Researcher: The target is a beta-lactamase-inhibitor-like PepSY-like domain-containing protein, and the binder is an antibody Fv.

Target sequence: MKKVVLTIAIILGGLTAQAFTPAANQSKIIKIAQEEYKEIEVSKLPTAVTDAVQKDFAGAKISKAYVNEKGEYKLEISKDGAEKTLYADKDGNWIKKQ

Starting design: VH: QVQLQESGPGLVAPSQSLSITCTVSGFSLTVYPVNWVRQPPGKGLEWLGMIFDEEYIDYNSALKSRLSISKDNSKSQVFLKMNSLHTDDTARYYCARQRLGILDYWGQGTTVTVSS VL: DIVLTQSPASLSASVGETVTITCRASGNINGYLAWYQQKQGKSPQLLVYYADKLEDGVPSRFSGSGSGTQYSLKINSLQPDDFGSYYCQHFGDYPFTFGGGTKLEIK

Backbone model:
């Protein structure tokens, strides 16, 4: 996470071997870093997120959880042997992931 | 601004299939589950099922073998199909938006009569 | 599946009275219960969620209570606009289910 943030700062403020990086590429690099998900303990999920799973997807178990720099959460859930991925904001609202 | 509207066939013969469309506006189907509920004339509400996406659909246990729920996110439409109709399937059919387990917005419902 | 047993099935009361409708679950639903009002010819409307939370715009004479398997909806100082049918619904597990309903008639 901090390593990715530092990389973005270096790209924004410095010259690289590809010295004239267009502004569009800088924006793309910032978006990629903000959308990168890092695994966290399920116990570290906001209560609002775990409540949303319990209330909207009763019977599902959260097997893995991730967070990005935007404070968005990625959840791997399982129910009846099937697995799927859900995405939520910090307030427990489901969000679309592309 | 959140609205749901059901559209169905009105009259259907027994043994045929029922297809009802729920058209939504003011919210995205990618972030809210949608539920189907029916109400026979003079009777109570019966939950039929819900869809969040193609891999997360649940059905009324007693009707599961006859029900299919699907959606088209780009058209903002949710579909209910019920096979092998009989007269007891005569009801008003509702779609409703789900938020944190509760059904906070309902359509007006559409009446389906199953009669020979 | 959770079965909700709602009582009474029908109730007549006068304006100004206080009425209580009950909903009993066949298993613990941990307060994941909502109450809906349905006026004649209209779609159901959410009144109470999470057993005791009042939906915005619902008069404070409505209140919900309960936990575990036992839940109640209370209407204080009954008004003419309160007649209709009332349904409890659980969302403690799938499938969701509704109670059988209570028809409230004003004398």
């Amino acid at each position: 996470m901090k390593k990715v943030v530092l990389t973005i700062a270096i790209i924004l403020g410095g010259l690289t071997a590809q010295a004239f990086t267009p502004a569009a590429n800088q924006s793309k690099i910032i978006k990629i870093a903000q959308e990168e998900y890092k695994e966290i303990e399920v116990s570290k999920l906001p209560t609002a997120v775990t409540d949303a799973v319990q209330k909207d997807f009763a019977g599902a178990k959260i097997s893995k959880a991730y967070v990005n720099e935007k404070g968005e959460y990625k959840l791997e859930i399982s129910k009846d042997g099937a697995e799927k991925t859900l995405y939520a904001d910090k307030d427990g609202n489901w969000i679309k992931k592309q | 601004q959140v609205q749901l509207q059901e559209s169905g066939p009105g009259l259907v013969a027994p043994s045929q299939s029922l297809s009802i469309t729920c058209t939504v506006s003011g919210f995205s189907l990618t972030v809210y589950p949608v539920n189907w509920v029916r109400q026979p004339p003079g009777k109570g509400l019966e939950w039929l099922g819900m869809i969040f996406d193609e891999e997360y659909i649940d059905y009324n246990s007693a009707l599961k073998s006859r029900l299919s729920i699907s959606k088209d996110n780009s058209k903002s439409q949710v579909f209910l199909k019920m096979n092998s109709l009989h007269t007891d399937d005569t009801a008003r059919y509702y779609c409703a938006r789900q938020r944190l387990g509760i059904l906070d917005y309902w359509g007006q419902g559409t009446t389906v009569t199953v009669s020979s | 599946d959770i079965v909700l047993t709602q009582s009474p099935a029908s109730l007549s009361a006068s304006v100004g009275e206080t009425v209580t409708i009950t909903c009993r679950a066949s298993g613990n639903i941990n307060g994941y219960l909502a109450w809906y009002q349905q006026k004649q010819g209209k779609s159901p409307q959410l009144l109470v969620y999470y057993a005791d939370k009042l939906e915005d715009g619902v008069p404070s004479r409505f209140s919900g209570s309960g936990s575990g398997t036992q839940y109640s909806l209370k209407i204080n100082s009954l008004q003419p606009d309160d007649f209709g049918s009332y349904y409890c619904q659980h969302f403690g597990d799938y499938p969701f289910t509704f109670g059988g309903g209570t028809k409230l008639e004003i004398k």

Where does the antibody sit?

Modeller: It covers a helix carrying target A52, K55 and D56, the following loop at F57, and strands carrying I77, K79, K84 and L86, with W94 and K97 in a loop nearby. Numbering runs sequentially along each chain, without a standard antibody scheme. All structures and outcomes here are computed predictions, with no experimental measurement behind them.

Researcher: What does heavy-chain R99I, in CDR-H3, do?

Modeller: It is predicted to be highly damaging relative to the start. Arginine only grazes target D56 and N93, yet the isoleucine variant cannot be placed reliably. Those slight contacts do not explain so large a loss.

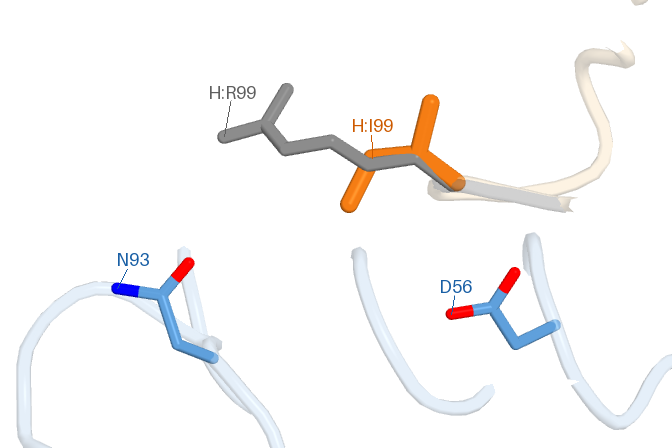
Heavy-chain R99I is overlaid on the earlier pose near target D56 and N93, with the old side chain gray, the new one orange and target residues blue. Each close-up shows one of several predicted models, with close polar atoms joined by dashes; the text goes by what most predictions agree on, which may be fewer bonds.

Researcher: And heavy-chain G101S, in the same loop?

Modeller: It comes out far behind in the prediction. The glycine backbone hydrogen-bonds to target D56 and the backbone of K55, whereas serine yields no dependable pose. Such a close approach may leave no room for a side chain.

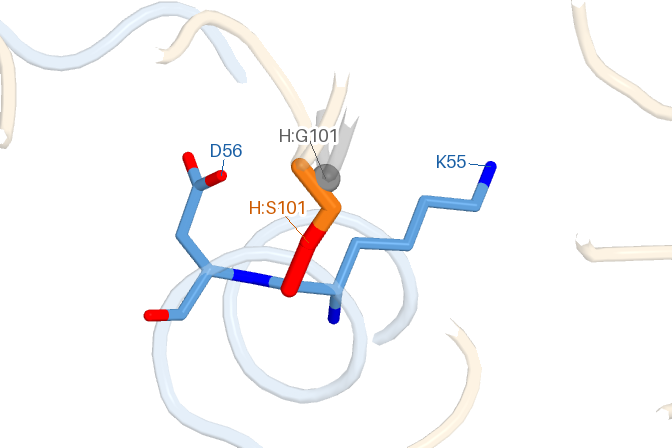
Heavy-chain G101S is shown with target K55 and D56.

Researcher: How does light-chain D93G, in CDR-L3, fare?

Modeller: It is far inferior by the score. Aspartate only brushes target A58 and G59, and the glycine variant's placement is uncertain. Added loop flexibility is a possible cause, but the contacts do not establish one.

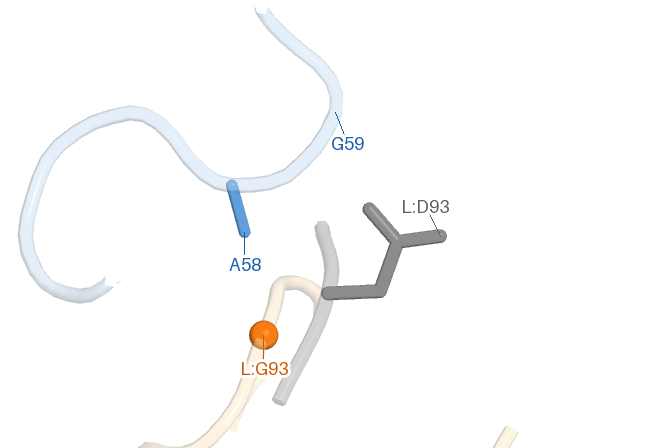
Light-chain D93G appears beside target A58 and G59.

Researcher: What about heavy-chain L100I, in CDR-H3?

Modeller: This variant is predicted to bind much more weakly. Leucine rests against target A52 and K55 while its backbone hydrogen-bonds to D56. Isoleucine gives no reliable pose, perhaps because branching nearer the backbone spoils that fit.

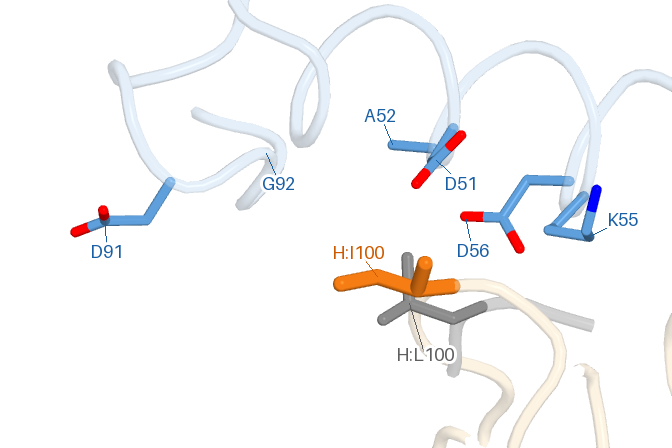
Heavy-chain L100I is drawn with target A52, K55, D56 and D91.

Researcher: And an aromatic residue there, heavy-chain L100Y?

Modeller: The prediction puts it far behind, without a trustworthy pose. Tyrosine may be too bulky for the space leucine occupies against the target helix.

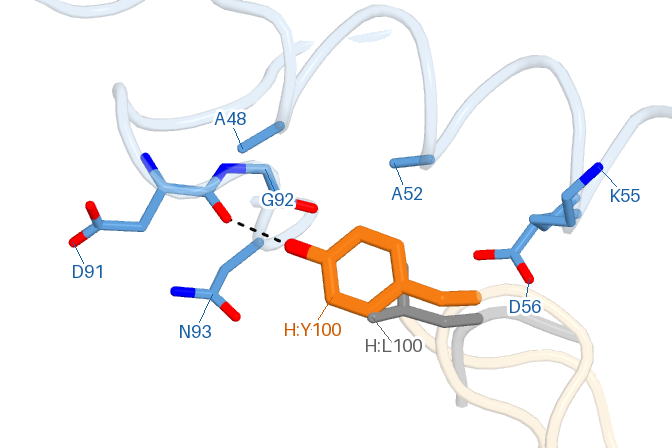
Heavy-chain L100Y appears with target A48, A52, K55 and D56.

Researcher: What does a charge do, as in heavy-chain L100D?

Modeller: It is predicted to be severely damaging, and no convincing complex emerges. Although target K55 is close, a short carboxylate probably cannot replace leucine's nonpolar packing.

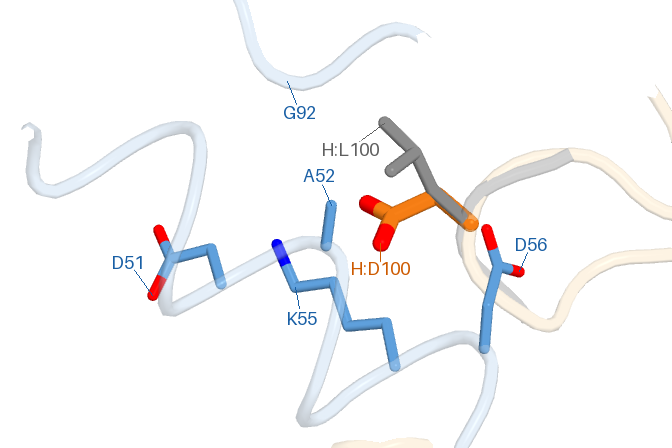
Heavy-chain L100D is overlaid on the earlier pose near target D51, A52, K55 and D56.

Researcher: In CDR-H2, what happens with heavy-chain Y56R?

Modeller: By the score, it is far inferior to the start. Tyrosine lies against target F57, I77 and K84, while the arginine variant has no settled placement. Losing the ring and bringing positive charge near target lysines could both contribute.

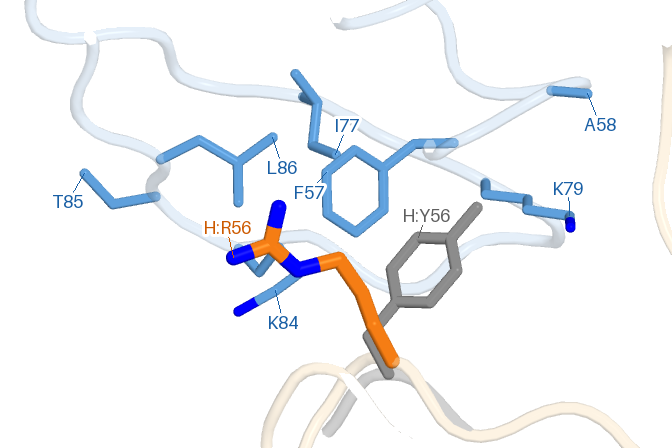
Heavy-chain Y56R is overlaid on the earlier pose near target F57, I77, K79 and K84.

Researcher: And heavy-chain Y56F?

Modeller: It is predicted to bind much more tightly and becomes the running best. Phenylalanine keeps the packing against target F57, I77 and K84 and also reaches L86. The mutation removes only a hydroxyl, suggesting that this largely hydrophobic patch prefers a wholly nonpolar ring.

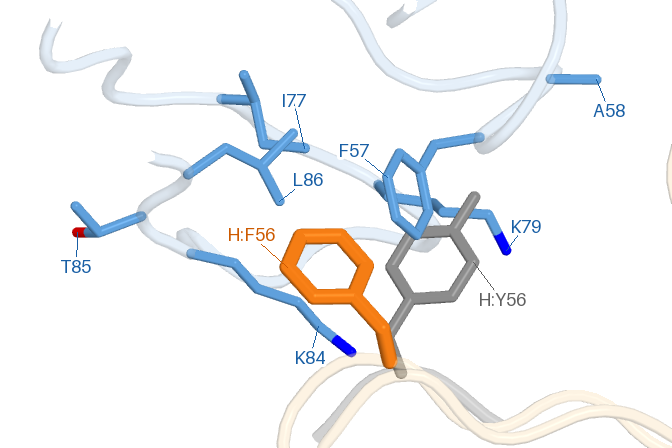
Heavy-chain Y56F is shown among target F57, I77, K84 and L86.

Researcher: On that background, what does heavy-chain L100V do?

Modeller: It comes out far behind the running best in the prediction, with no reliable pose. Valine may be too short to reproduce leucine's contacts with target A52 and K55. Together with isoleucine, it suggests that hydrophobicity without the matching shape is insufficient.

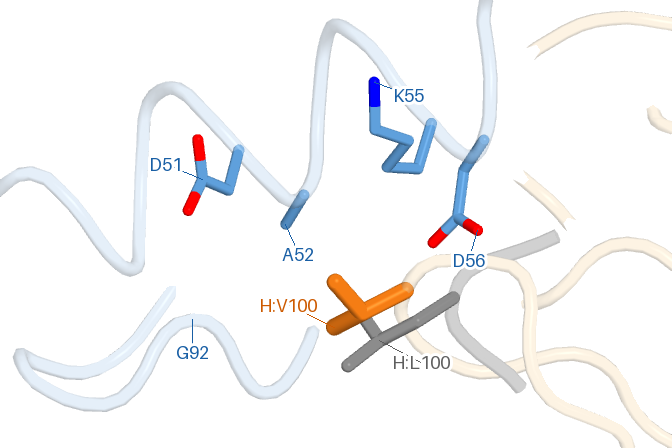
Heavy-chain L100V appears beside target A52, K55 and D56.

Researcher: How about light-chain Y50L, in CDR-L2?

Modeller: Much weaker binding is predicted. Tyrosine leans on target K55, and the leucine variant cannot be positioned with confidence. A flat ring may support the lysine's long side chain better from this position.

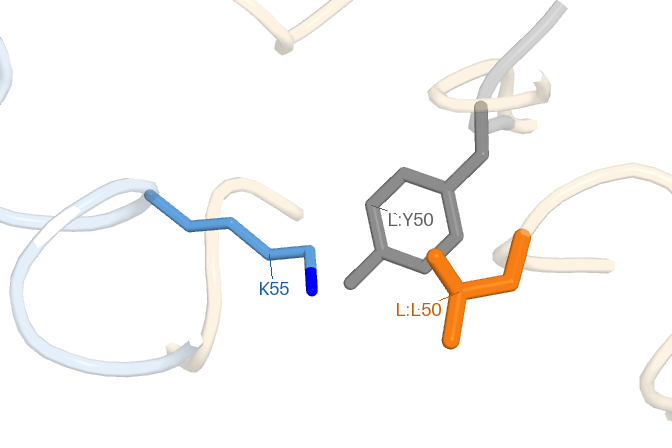
Light-chain Y50L is drawn with target K55.

Researcher: What if heavy-chain F52M and light-chain F91I come together?

Modeller: The pair is far inferior by the score and leaves the pose unresolved. Heavy-chain F52, in CDR-H2, nestles against target F57, L86 and W94, while light-chain F91, in CDR-L3, only skims target K55 and A58. Lost aromatic packing is plausible, but neither mutation can be blamed individually.

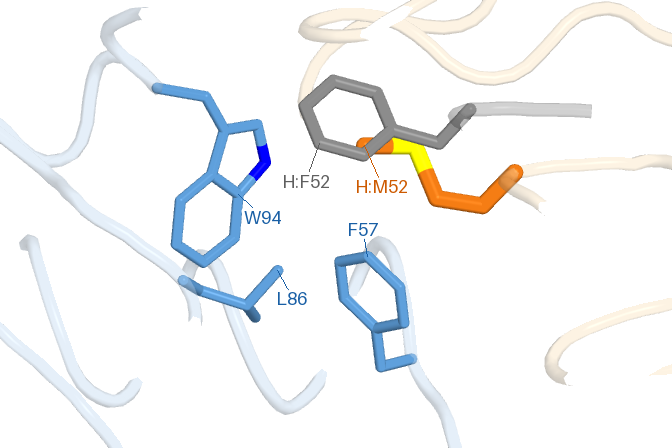
Heavy-chain F52M is shown with target F57, L86 and W94.

Researcher: What follows from light-chain Y32A, in CDR-L1?

Modeller: It is predicted to be tolerated, about level with the running best, which stays unchanged. Tyrosine hydrogen-bonds to target Q54 and lies against Q54 and K55, whereas alanine makes no consistent contact. Those tyrosine interactions apparently bring little net benefit.

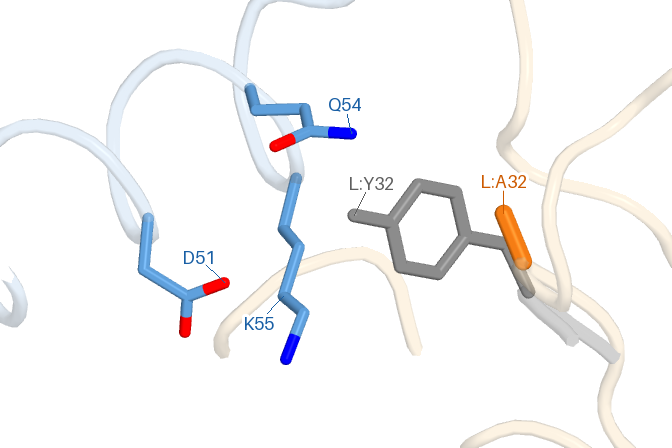
Light-chain Y32A appears near target D51, Q54 and K55.

Researcher: And heavy-chain E55Q, in CDR-H2?

Modeller: It comes out about even in the prediction and is not carried forward. Glutamine retains the packing and backbone hydrogen bond with target K84, but loses glutamate's salt bridge to K97 and hydrogen bond to the T85 backbone. Those bonds may only just repay the cost of drawing a charge out of water.

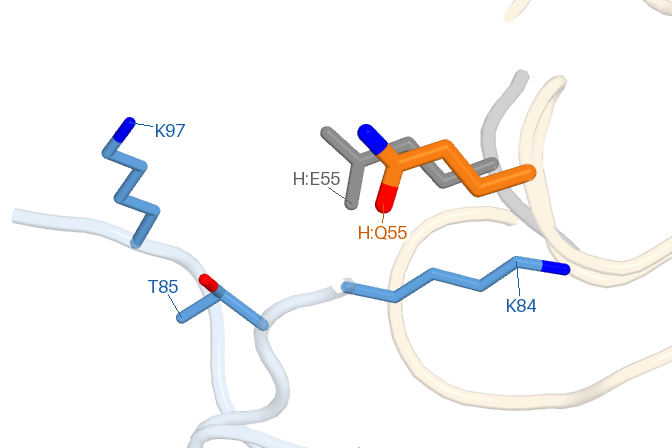
Heavy-chain E55Q is drawn with target K84, T85 and K97.

Researcher: What does light-chain Y32L do?

Modeller: It is superior by the score and joins heavy-chain Y56F in the running best. Leucine keeps contact with target K55 and gives up Q54, while heavy-chain V31 loses its packing against target W94. Since alanine merely matches tyrosine, the gain may come from leucine's fit against the lysine's hydrocarbon stem.

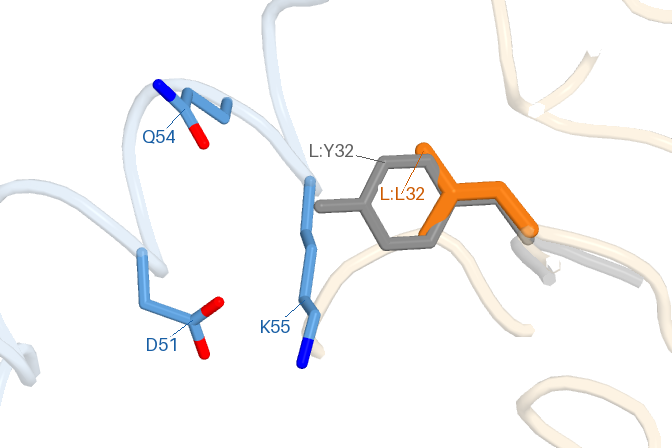
Light-chain Y32L is shown beside target D51, Q54 and K55.

Researcher: How does the reversion, heavy-chain F56Y, fare now?

Modeller: It is predicted to be strongly damaging, so phenylalanine stays. Tyrosine still meets target F57 and I77 and adds a hydrogen bond to K79, but loses K84 and L86. Heavy-chain V31 regains target W94, yet heavy-chain M50 loses target F57, and heavy-chain E55 loses its bonds to target T85 and K97. Accommodating the hydroxyl may shift the whole loop.

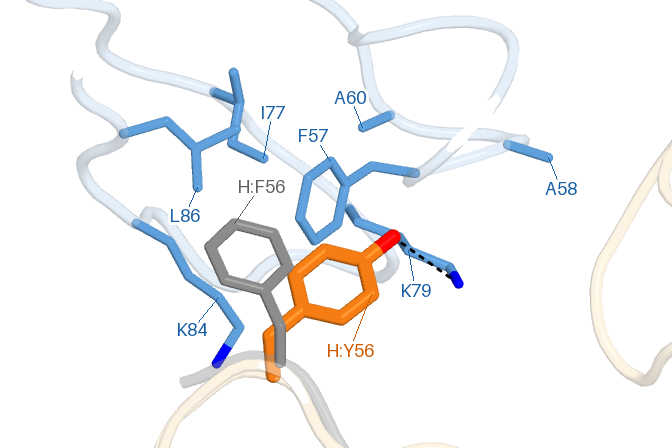
Heavy-chain F56Y appears among target F57, I77, K79, K84 and L86.

Researcher: What about heavy-chain R99K together with light-chain D93S?

Modeller: The pair is predicted to be advantageous and is carried forward. Lysine, like arginine, only grazes target D56. Serine brushes target A58, where aspartate brushes both A58 and G59. These marginal contacts do not explain the gain, and neither mutation can be credited alone.

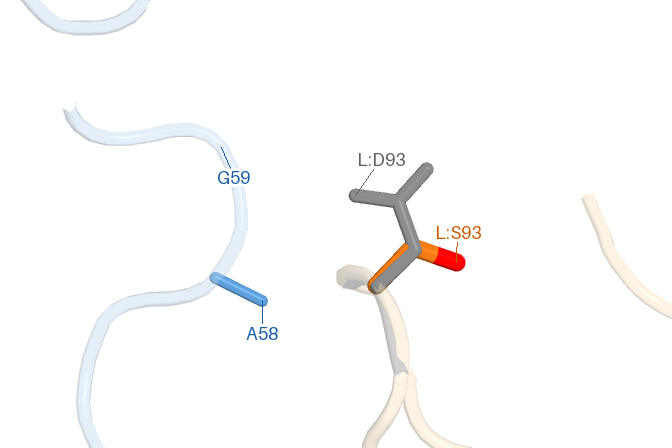
Light-chain D93S is drawn near target A58 and G59.

Researcher: Which design is best overall?

Modeller: The one carrying heavy-chain Y56F and R99K with light-chain Y32L and D93S. It comes out far ahead of the start in the prediction, with a confidently modelled interface.

Final design: VH: QVQLQESGPGLVAPSQSLSITCTVSGFSLTVYPVNWVRQPPGKGLEWLGMIFDEEFIDYNSALKSRLSISKDNSKSQVFLKMNSLHTDDTARYYCARQKLGILDYWGQGTTVTVSS VL: DIVLTQSPASLSASVGETVTITCRASGNINGLLAWYQQKQGKSPQLLVYYADKLEDGVPSRFSGSGSGTQYSLKINSLQPDDFGSYYCQHFGSYPFTFGGGTKLEIK

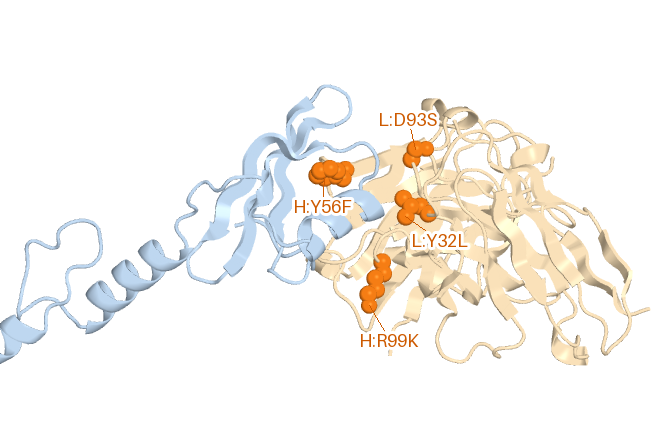
The whole final complex shows the target in pale blue and the binder in pale orange, with side chains that differ from the start as orange spheres.

Researcher: So what does this target want from a binder?

Modeller: The predictions favor nonpolar rings over target F57, I77, L86 and W94. The clearest case is heavy-chain F56, accompanied by F52 and the flexible, nonpolar M50. Around them, heavy-chain D53 and E55 pair with target K97, and heavy-chain D58 with target K79, although the glutamate's charge appears dispensable.

At the helix, they favor heavy-chain L100 against target A52 and K55, followed by heavy-chain G101. Both backbones hydrogen-bond to target D56, as do heavy-chain Q98 and light-chain Y94. Target K55 is best flanked by an aromatic at light-chain 50 and leucine at light-chain 32. At the rim, heavy-chain K99 and light-chain S93 are favored as a pair.

The predictions argue against a hydroxyl or positive charge at heavy-chain 56, reshaping heavy-chain L100, or enlarging heavy-chain G101. They also disfavor isoleucine at heavy-chain 99 and glycine at light-chain 93, so a position with little target contact is not necessarily free to change.